Covering a cupin surface of prolines, aromatics and exposed backbone

A binding site that mixes greasy rings with polar groups sets a designer two tasks at once. The rings and prolines must be covered by nonpolar surface, while charges and exposed backbone groups need partners of their own, because burying them unpaired is costly. The target here is a cupin type-2 domain-containing protein from leotiomyceta; cupins are built around a small β-barrel. All structures described below were modelled and all outcomes computed, so every effect on binding is a prediction and not a measurement.

Target sequence: MEIPTDQPTEVVVLPANYTSVNPPESFSDSRRGELTWHTLFSTPSTPTSDMSAGIAVCPPRTGRLHQHRHAQAEIYYILEGRGTVAVNGVEHPVEKGCAMFIPGDADHAVINDSEDELKWLYVFPTGAFTDVHYMFSHEAEKAS

Starting binder sequence: GFDYDALDSPEMQALARALFAAGDEARAEGLSNGERVLRLARVFVEASKGLSAEEQDEVLLRFLDQYSREHEFGPPAEGTLIREIQLLQ

Co-folded model of the target and the binder:
């Protein structure tokens, strides 16, 4: 039995092939988008704290993360490909090497109309990705 | 509430009941969404034995459609649950 602590004391290293040998995560509802991701760090799956991170992939031509918001700010770093990230209705072209800071509560969407995968690292300032409450625009309209 | 009679078989209905029961217990215990994911994944794998993949998918998707709306179990938790089920199977 482990006694919970406030902070992990050990480094966590995932293998280089992690995203190729583990199944990705996806949304159950296609109205949220067409993409997959791999959570890299998040409690309770990893013994980490304070931040969570993952790798998202939008497939060529059809890849989308539909407009949504959440309380947490977020960082994107584009690992492969090119596309568009819309934030509060303003489109920002992105490509490999771009970094974005997306403020908390900002509506945002990702669009991949290109011939290649769009792949990015995302980082949240909370240790549990599953505690990030995504509110998709179509769902917020129904809830009002 | 959840329409158990919309599911084609008693086995599918039993799976749905097990999932809602586990989800309600986890909420009453104050578990985080990450902890709920782990609990629900274990329940799903055990209670879904004997069901086809199509039956499993139907029950899971219907459960998520309702549970997420009622319990702040949002899209990240849904996605992680699906993955955890795959890892346990």
């Amino acid at each position: 039995m482990e006694i919970p602590t406030d902070q992990p004391t050990e480094v966590v290293v995932l293998p280089a092939n992690y995203t190729s040998v583990n199944p990705p995560e996806s949304f159950s509802d296609s109205r949220r988008g067409e993409l997959t991701w791999h959570t890299l760090f998040s409690t309770p799956s990893t013994p980490t704290s304070d931040m969570s991170a993952g790798i998202a992939v939008c497939p060529p031509r059809t890849g989308r993360l539909h407009q949504h918001r959440h309380a947490q700010a977020e960082i994107y770093y584009i690992l492969e490909g090119r596309g568009t990230v819309a934030v509060n209705g303003v489109e920002h072209p992105v490509e490999k090497g771009c970094a974005m800071f997306i403020p908390g509560d900002a509506d945002h969407a990702v669009i991949n109309d290109s011939e290649d995968e769009l792949k990015w690292l995302y980082v949240f300032p909370t240790g549990a990705f599953t505690d990030v409450h995504y509110m998709f625009s179509h769902e917020a309209e129904k809830a009002s | 509430g959840f329409d158990y009679d919309a599911l084609d078989s008693p086995e599918m209905q039993a799976l749905a009941r097990a999932l809602f029961a586990a989800g309600d217990e986890a909420r009453a215990e104050g578990l985080s969404n990450g902890e709920r994911v782990l609990r629900l994944a274990r329940v799903f794998v055990e209670a879904s034995k004997g069901l086809s993949a199509e039956e499993q998918d139907e029950v899971l998707l219907r459960f998520l459609d309702q549970y997420s709306r009622e319990h702040e179990f949002g899209p990240p938790a849904e996605g992680t649950l699906i993955r955890e089920i795959q890892l346990l199977q």

The target's site includes the prolines P23, P24 and P44, the aromatics F27, W37, F129, Y134 and F136, the cation R32 and the acid E25. The binder, a helical miniprotein, met it mostly with helix 4, its last helix, while helices 2 and 3 added contacts at the edges. Each trial changed the incumbent, the best design so far, at two or three positions.

Trial 1 changed L to M at position 38 and L to N at position 87. The binder's L38, in helix 2, only grazed the target's P44, while L87, near the end of helix 4, lay against P23. The variant scored below the incumbent, which was kept. The model gave no dependable placement for either new side chain. Polar N is probably a poorer partner for a proline than L, though the two changes cannot be separated.

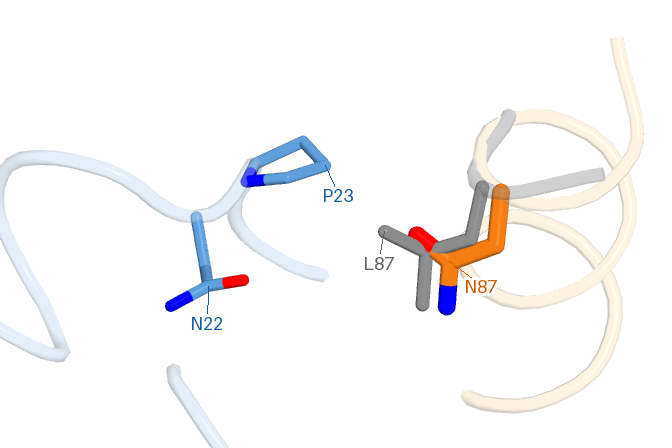
L87N in trial 1, with the old side chain in gray, the new one in orange and the target's N22 and P23 in blue. Throughout, dashed lines are the polar contacts of just the one model drawn; the description keeps to bonds found in a majority of the models.

Trial 2 changed P to N at position 76 and T to F at position 80, both in helix 4. P76 had rested on the target's F129 and Y134; T80 had hydrogen-bonded to E25 and touched T130. The modelled interaction became stronger, and this design became the incumbent. The N76 side chain hydrogen-bonded to the backbone of F129 and V132 while still covering F129 and Y134, and F80 lay against P44 and T130. The binder's N33 lost its hydrogen bond to the T130 backbone, and L61 its contact with S28. The likely gain is that N offers polar groups that a proline side chain lacks, but F80 may have contributed as much.

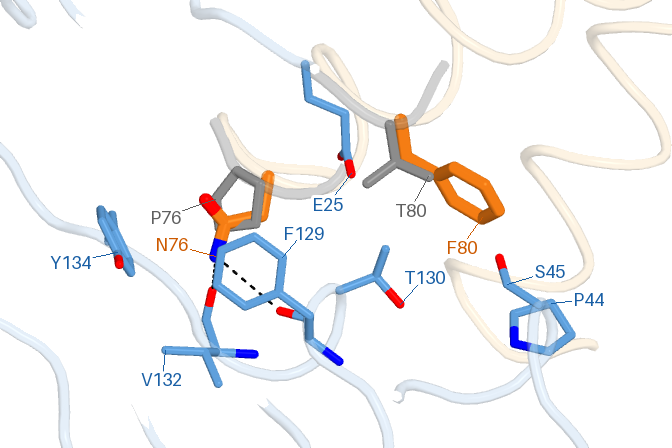
P76N and T80F in trial 2, with the target's E25, P44, S45, F129, T130, V132 and Y134.

Trial 3 changed L to R at position 38 and N to E at position 76. L38 now packed against P44, and N76 held its bonds to the F129 and V132 backbone. The variant scored far below the incumbent, which stayed. Neither new side chain could be placed with confidence. Both changes introduced charge, which may have suited these spots badly.

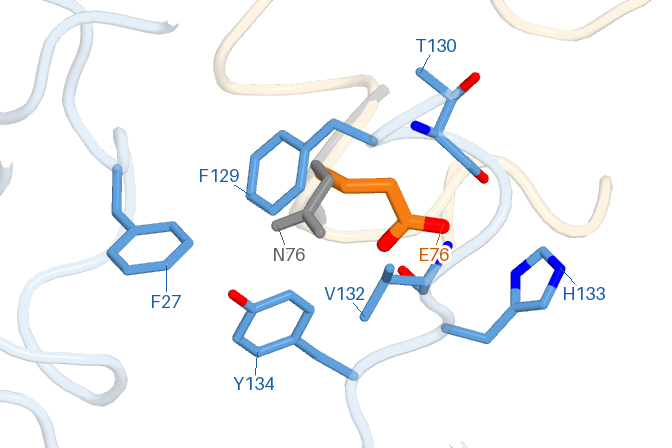
N76E in trial 3, with the target's F27, F129, T130, V132, H133 and Y134.

Trial 4 changed L to F at position 61, in helix 3, and F to N at position 73, in the loop before helix 4. L61 was only marginally in contact with S28, and F73 with H133. The predicted binding fell sharply, and the incumbent was retained. No reliable pose emerged, and such slight contacts do not explain so large a loss.

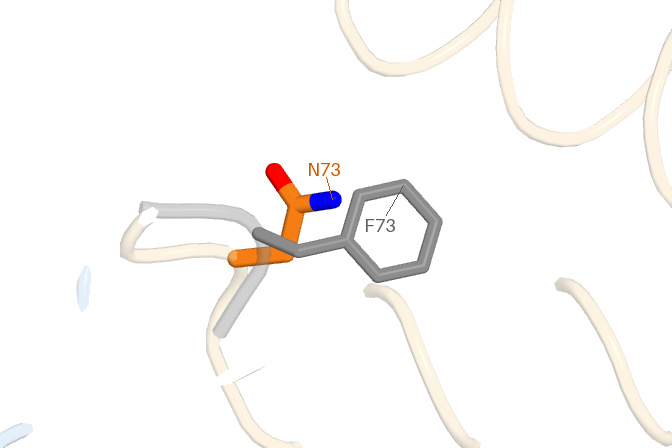
F73N in trial 4, where no target residue lies close enough to be drawn.

Trial 5 changed N to S at position 33, L to V at position 61 and F to V at position 80. N33 skirted T130 and H133, L61 was at the fringe of S28, and F80 covered P44 and T130. The result was far below the incumbent, which was not replaced. The new contacts could not be resolved. V is much smaller than F and may have left P44 and T130 less covered, but three changes share the result.

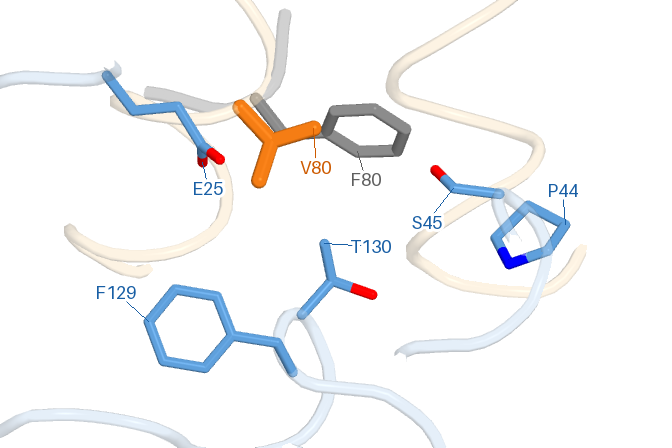
F80V in trial 5, with the target's E25, P44, S45, F129 and T130.

Trial 6 changed E to K at position 35, P to A at position 75 and N to G at position 76. E35, in helix 2, came near P44 without settling on it; P75, at the start of helix 4, lay on F27, R32 and F136; N76 made its backbone hydrogen bonds. The modelled interaction weakened greatly, so the incumbent remained. The variant had no trustworthy pose. A and G offer less surface than P and N, and G has no side chain to bond with, which probably counted here.

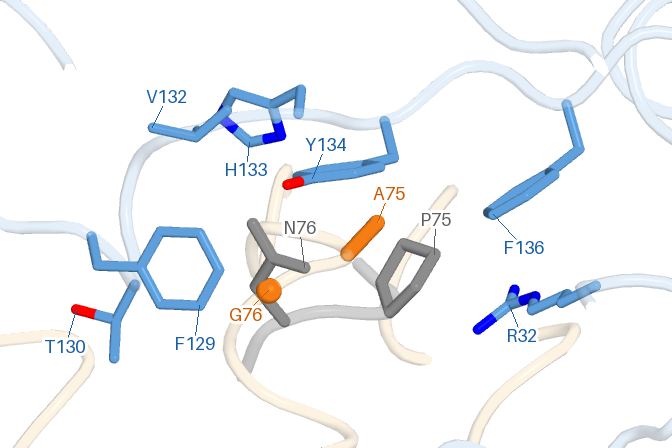
P75A and N76G in trial 6, with the target's R32, F129, T130, V132, H133, Y134 and F136.

Trial 7 changed E to S at position 35 and F to Y at position 73. Both old residues sat at the margin, E35 by P44 and F73 by H133. This variant also scored far below the incumbent, which stood. The prediction did not fix either new side chain, and the old contacts were too slight to account for the drop.

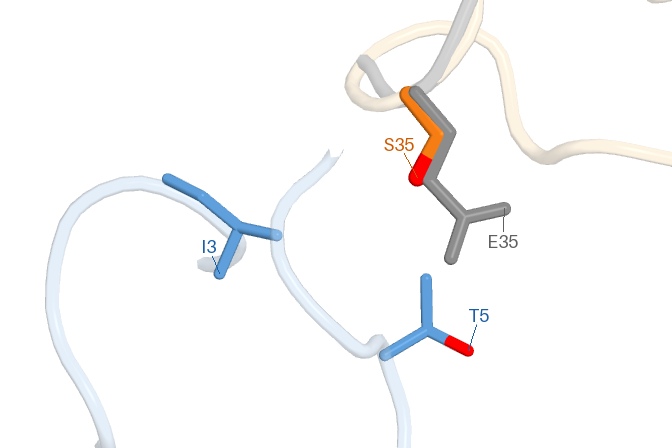
E35S in trial 7, with the target's I3 and T5.

Trial 8 changed S to A at position 48, Q to E at position 66 and G to A at position 79. S48 in helix 2 and Q66 in helix 3 had no steady contact with the target, and G79 in helix 4 only brushed E25 and S26. The design scored above the incumbent and took its place. A79 now packed on W37, F80 also reached S45 and F129, and R83 hydrogen-bonded to S45; N76 lost its bond to the F129 backbone. Positions 48 and 66 still touched nothing. The small nonpolar side chain of A plausibly suited the W37 ring, though the other two changes may have helped the binder itself.

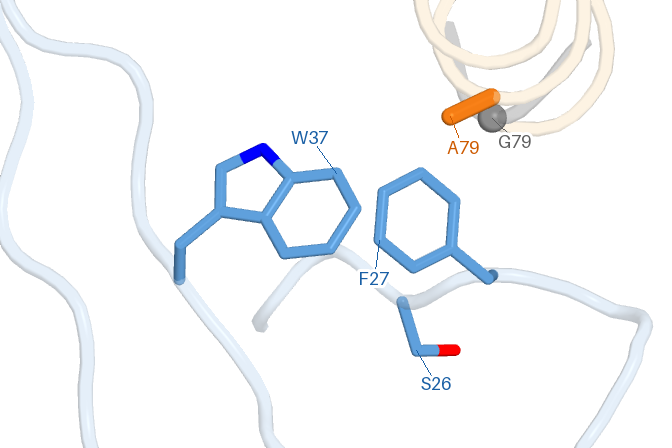
G79A in trial 8, with the target's S26, F27 and W37.

Trial 9 changed G to M at position 34 and E to H at position 72. G34, in helix 2, gave a backbone hydrogen bond to T130, and E72, in the loop before helix 4, was just within reach of H133. The predicted binding became much weaker, and the incumbent was kept. M34 packed on T43 and P44, but the backbone bond was gone, as were A77's contact with T130 and F80's with S45. H72 was still marginal. The bulk of M probably disturbed the close approach that G allowed.

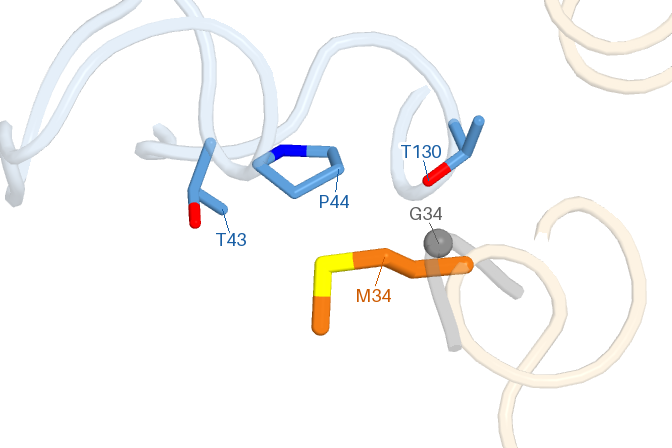
G34M in trial 9, with the target's T43, P44 and T130.

Trial 10 changed L to H at position 38 and D to N at position 65. L38 packed on P44, while D65, in helix 3, had no steady contact. The variant scored below the incumbent, which was retained. H38 made no steady contact, and F80 lost both P44 and S45, although N76 regained its bond to the F129 backbone. H is more polar than L and likely a weaker match for proline.

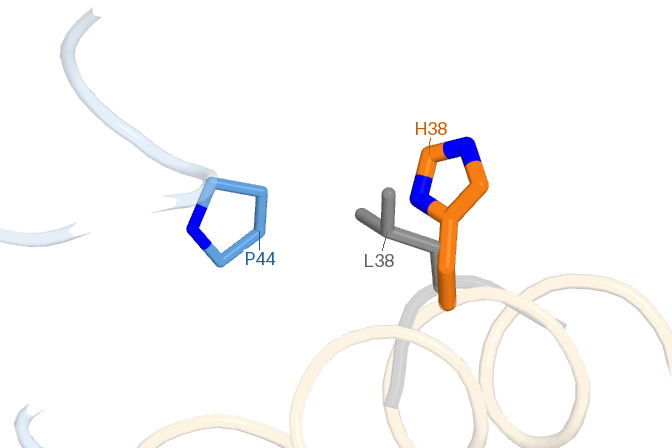
L38H in trial 10, with the target's P44.

Trial 11 changed L to I at position 61 and A to Q at position 79. L61 barely met S28, whereas A79 packed on W37. The modelled interaction was far weaker, and the incumbent stayed in place. No firm pose was found. Q is longer and more polar than A, which may not have suited the space beside W37.

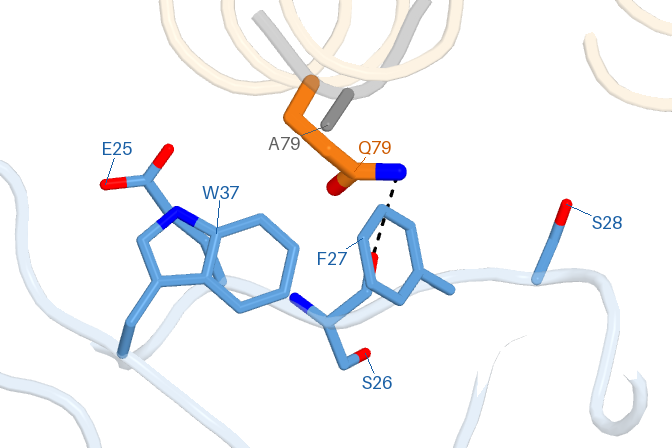
A79Q in trial 11, with the target's E25, S26, F27, S28 and W37.

Trial 12 changed F to L at position 80 and I to Y at position 82, both in helix 4. F80 touched T39, P44, S45, F129 and T130, and I82 only skimmed S28. The new design scored above the incumbent and replaced it. L80 kept only T130, while Y82 packed on S28. N76 regained its bond to the F129 backbone, and R83 exchanged a salt bridge with E25 and a bond to S45 for a hydrogen bond to the P23 backbone. Y's larger side chain may have covered S28 better; the smaller reach of L80 does not itself explain a gain.

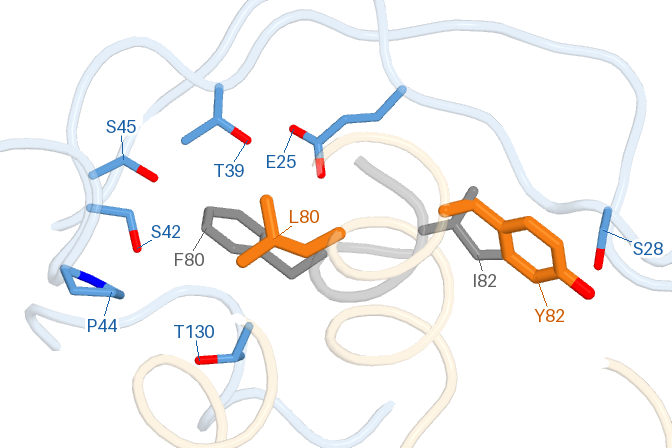
F80L and I82Y in trial 12, with the target's E25, S28, T39, S42, P44, S45 and T130.

Trial 13 changed A to L at position 79 and Y to H at position 82. A79 lay on W37, and Y82 on S28. The predicted interaction weakened greatly, leaving the incumbent unchanged. The new placements were uncertain. L is bulkier than A and may have crowded the region near W37, but the loss of Y82 could matter too.

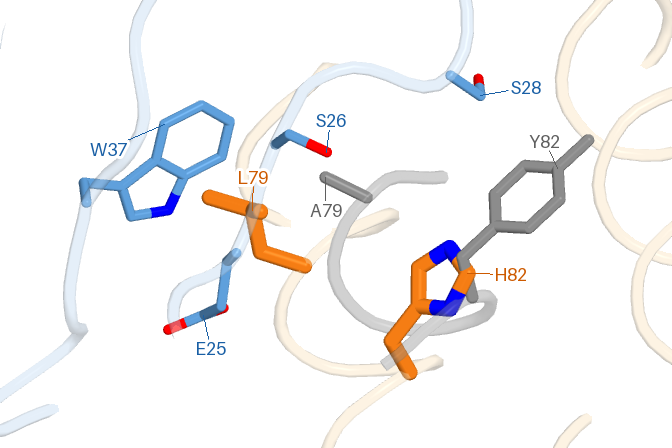
A79L and Y82H in trial 13, with the target's E25, S26, S28 and W37.

Trial 14 changed E to L at position 72 and G to I at position 74, in the loop before helix 4. Both old residues were only peripheral to H133. The variant scored far below the incumbent, which held its place. The model was not sure of a pose. G tolerates backbone shapes that I does not, so the loop itself may have suffered.

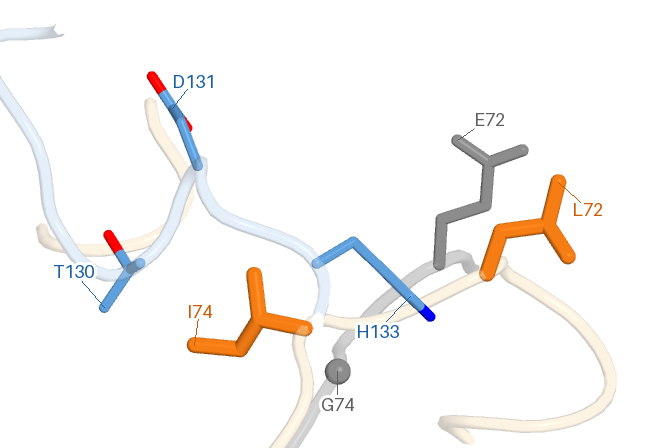
E72L and G74I in trial 14, laid onto the earlier design's pose, with the target's T130, D131 and H133.

Trial 15 changed L to T at position 80 and Y to S at position 82. L80 packed on T130 and Y82 on S28. The result was below the incumbent, which was kept. T80 still met T130, but S82 had no steady contact and L87 lost P23, even as R83 regained its salt bridge with E25. Both new side chains are smaller and offer less nonpolar surface, a likely reason for the loss.

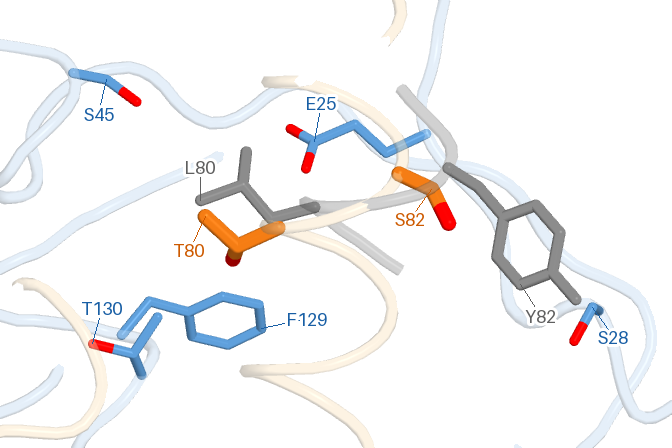
L80T and Y82S in trial 15, with the target's E25, S28, S45, F129 and T130.

Trial 16 changed N to G at position 76 and L to A at position 80. N76 bonded to the F129 and V132 backbone and covered F129 and Y134; L80 packed on T130. The modelled binding was much weaker, and the incumbent persisted. No pose could be relied on. G cannot supply the side-chain bonds of N, and A covers less than L, so either change may have hurt.

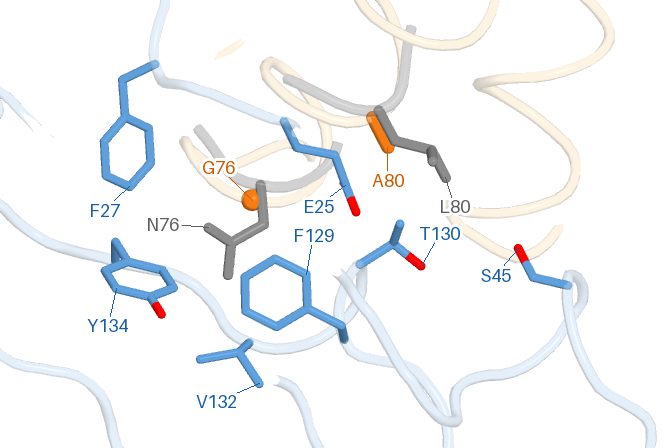
N76G and L80A in trial 16, with the target's E25, F27, S45, F129, T130, V132 and Y134.

Trial 17 changed E to V at position 35 and A to S at position 79. E35 was at the edge of P44, and A79 packed on W37. The variant scored far below the incumbent, which remained. Its contacts stayed unresolved. S is close to A in size but more polar, perhaps a poorer neighbor for W37, though that alone hardly explains so large a fall.

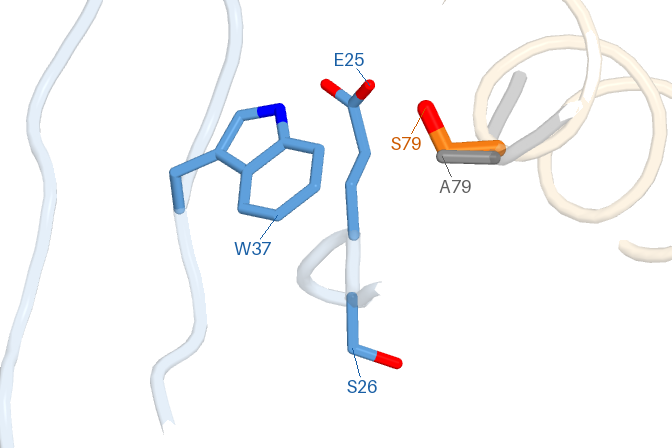
A79S in trial 17, with the target's E25, S26 and W37.

Trial 18 changed R to I at position 36, in helix 2, and L to F at position 80. R36 had no steady contact with the target, and L80 packed on T130. The modelled interaction grew stronger, and this design became the incumbent. F80 packed on P44 as well as T130, while I36 still touched nothing. The larger aromatic ring probably covered the proline better, but the contacts cannot show what I36 added.

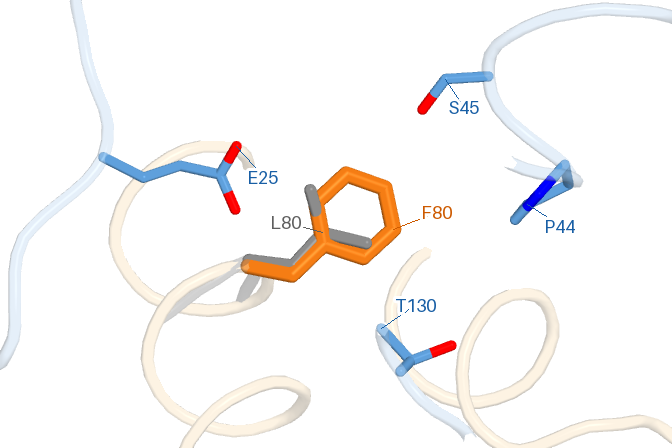
L80F in trial 18, with the target's E25, P44, S45 and T130.

Trial 19 changed F to I at position 73 and E to Q at position 78. F73 lightly touched H133, and E78, in helix 4, formed a salt bridge with R32. The variant scored below the incumbent, which was kept. I73 had no steady contact, and Q78 made a hydrogen bond to R32. Q is neutral and cannot form a salt bridge, which likely cost some of the attraction.

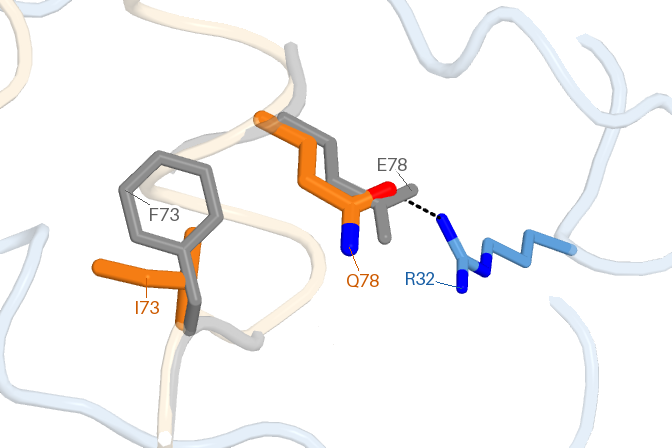
F73I and E78Q in trial 19, with the target's R32.

The best design overall was the one from trial 18. Its predicted binding was far stronger than that of the starting design, and its modelled interface was confident.

Final binder sequence: GFDYDALDSPEMQALARALFAAGDEARAEGLSNGEIVLRLARVFVEAAKGLSAEEQDEVLLRFLDEYSREHEFGPNAEAFLYREIQLLQ

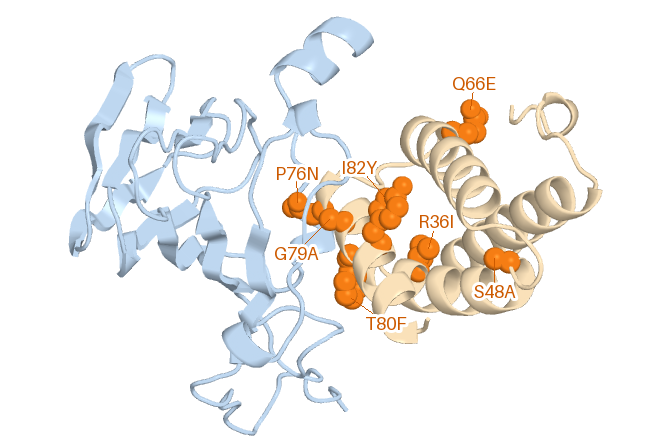
The whole final complex, with the target in pale blue, the binder in pale orange and the side chains that differ from the start as orange spheres.

What the predictions favor for this target is a helix that alternates nonpolar cover with a few well-placed polar groups. Since every trial combined changes, each lesson below is a tendency, not a proof. Position 76 carries much of the interface: N bonded to the backbone of F129 and V132 while covering F129 and Y134, and designs with E or G there fared far worse. At position 80, a large nonpolar side chain is favored. F and L both appeared in designs that improved, F is in the final one, and V, T and A came with losses. Position 79, beside W37, seems to want a small nonpolar residue: A followed G in a gain, while Q, L and S all came with large losses.

Around this core, P75 covers F27, R32, Y134 and F136, and E78 offers R32 a negative charge; replacing them with A and Q came with losses. Y82 covers S28, where H and S did worse in company. L38 and L87 supply nonpolar contact to P44 and P23, and polar or charged replacements are best avoided. R83 reaches the P23 backbone and E25, but was never changed. G34 should stay small, since its backbone bond to T130 vanished with M. Caution also applies at positions 35, 61, 72, 73 and 74: their contacts are slight, yet every change tried there accompanied a loss, for reasons the contacts do not reveal.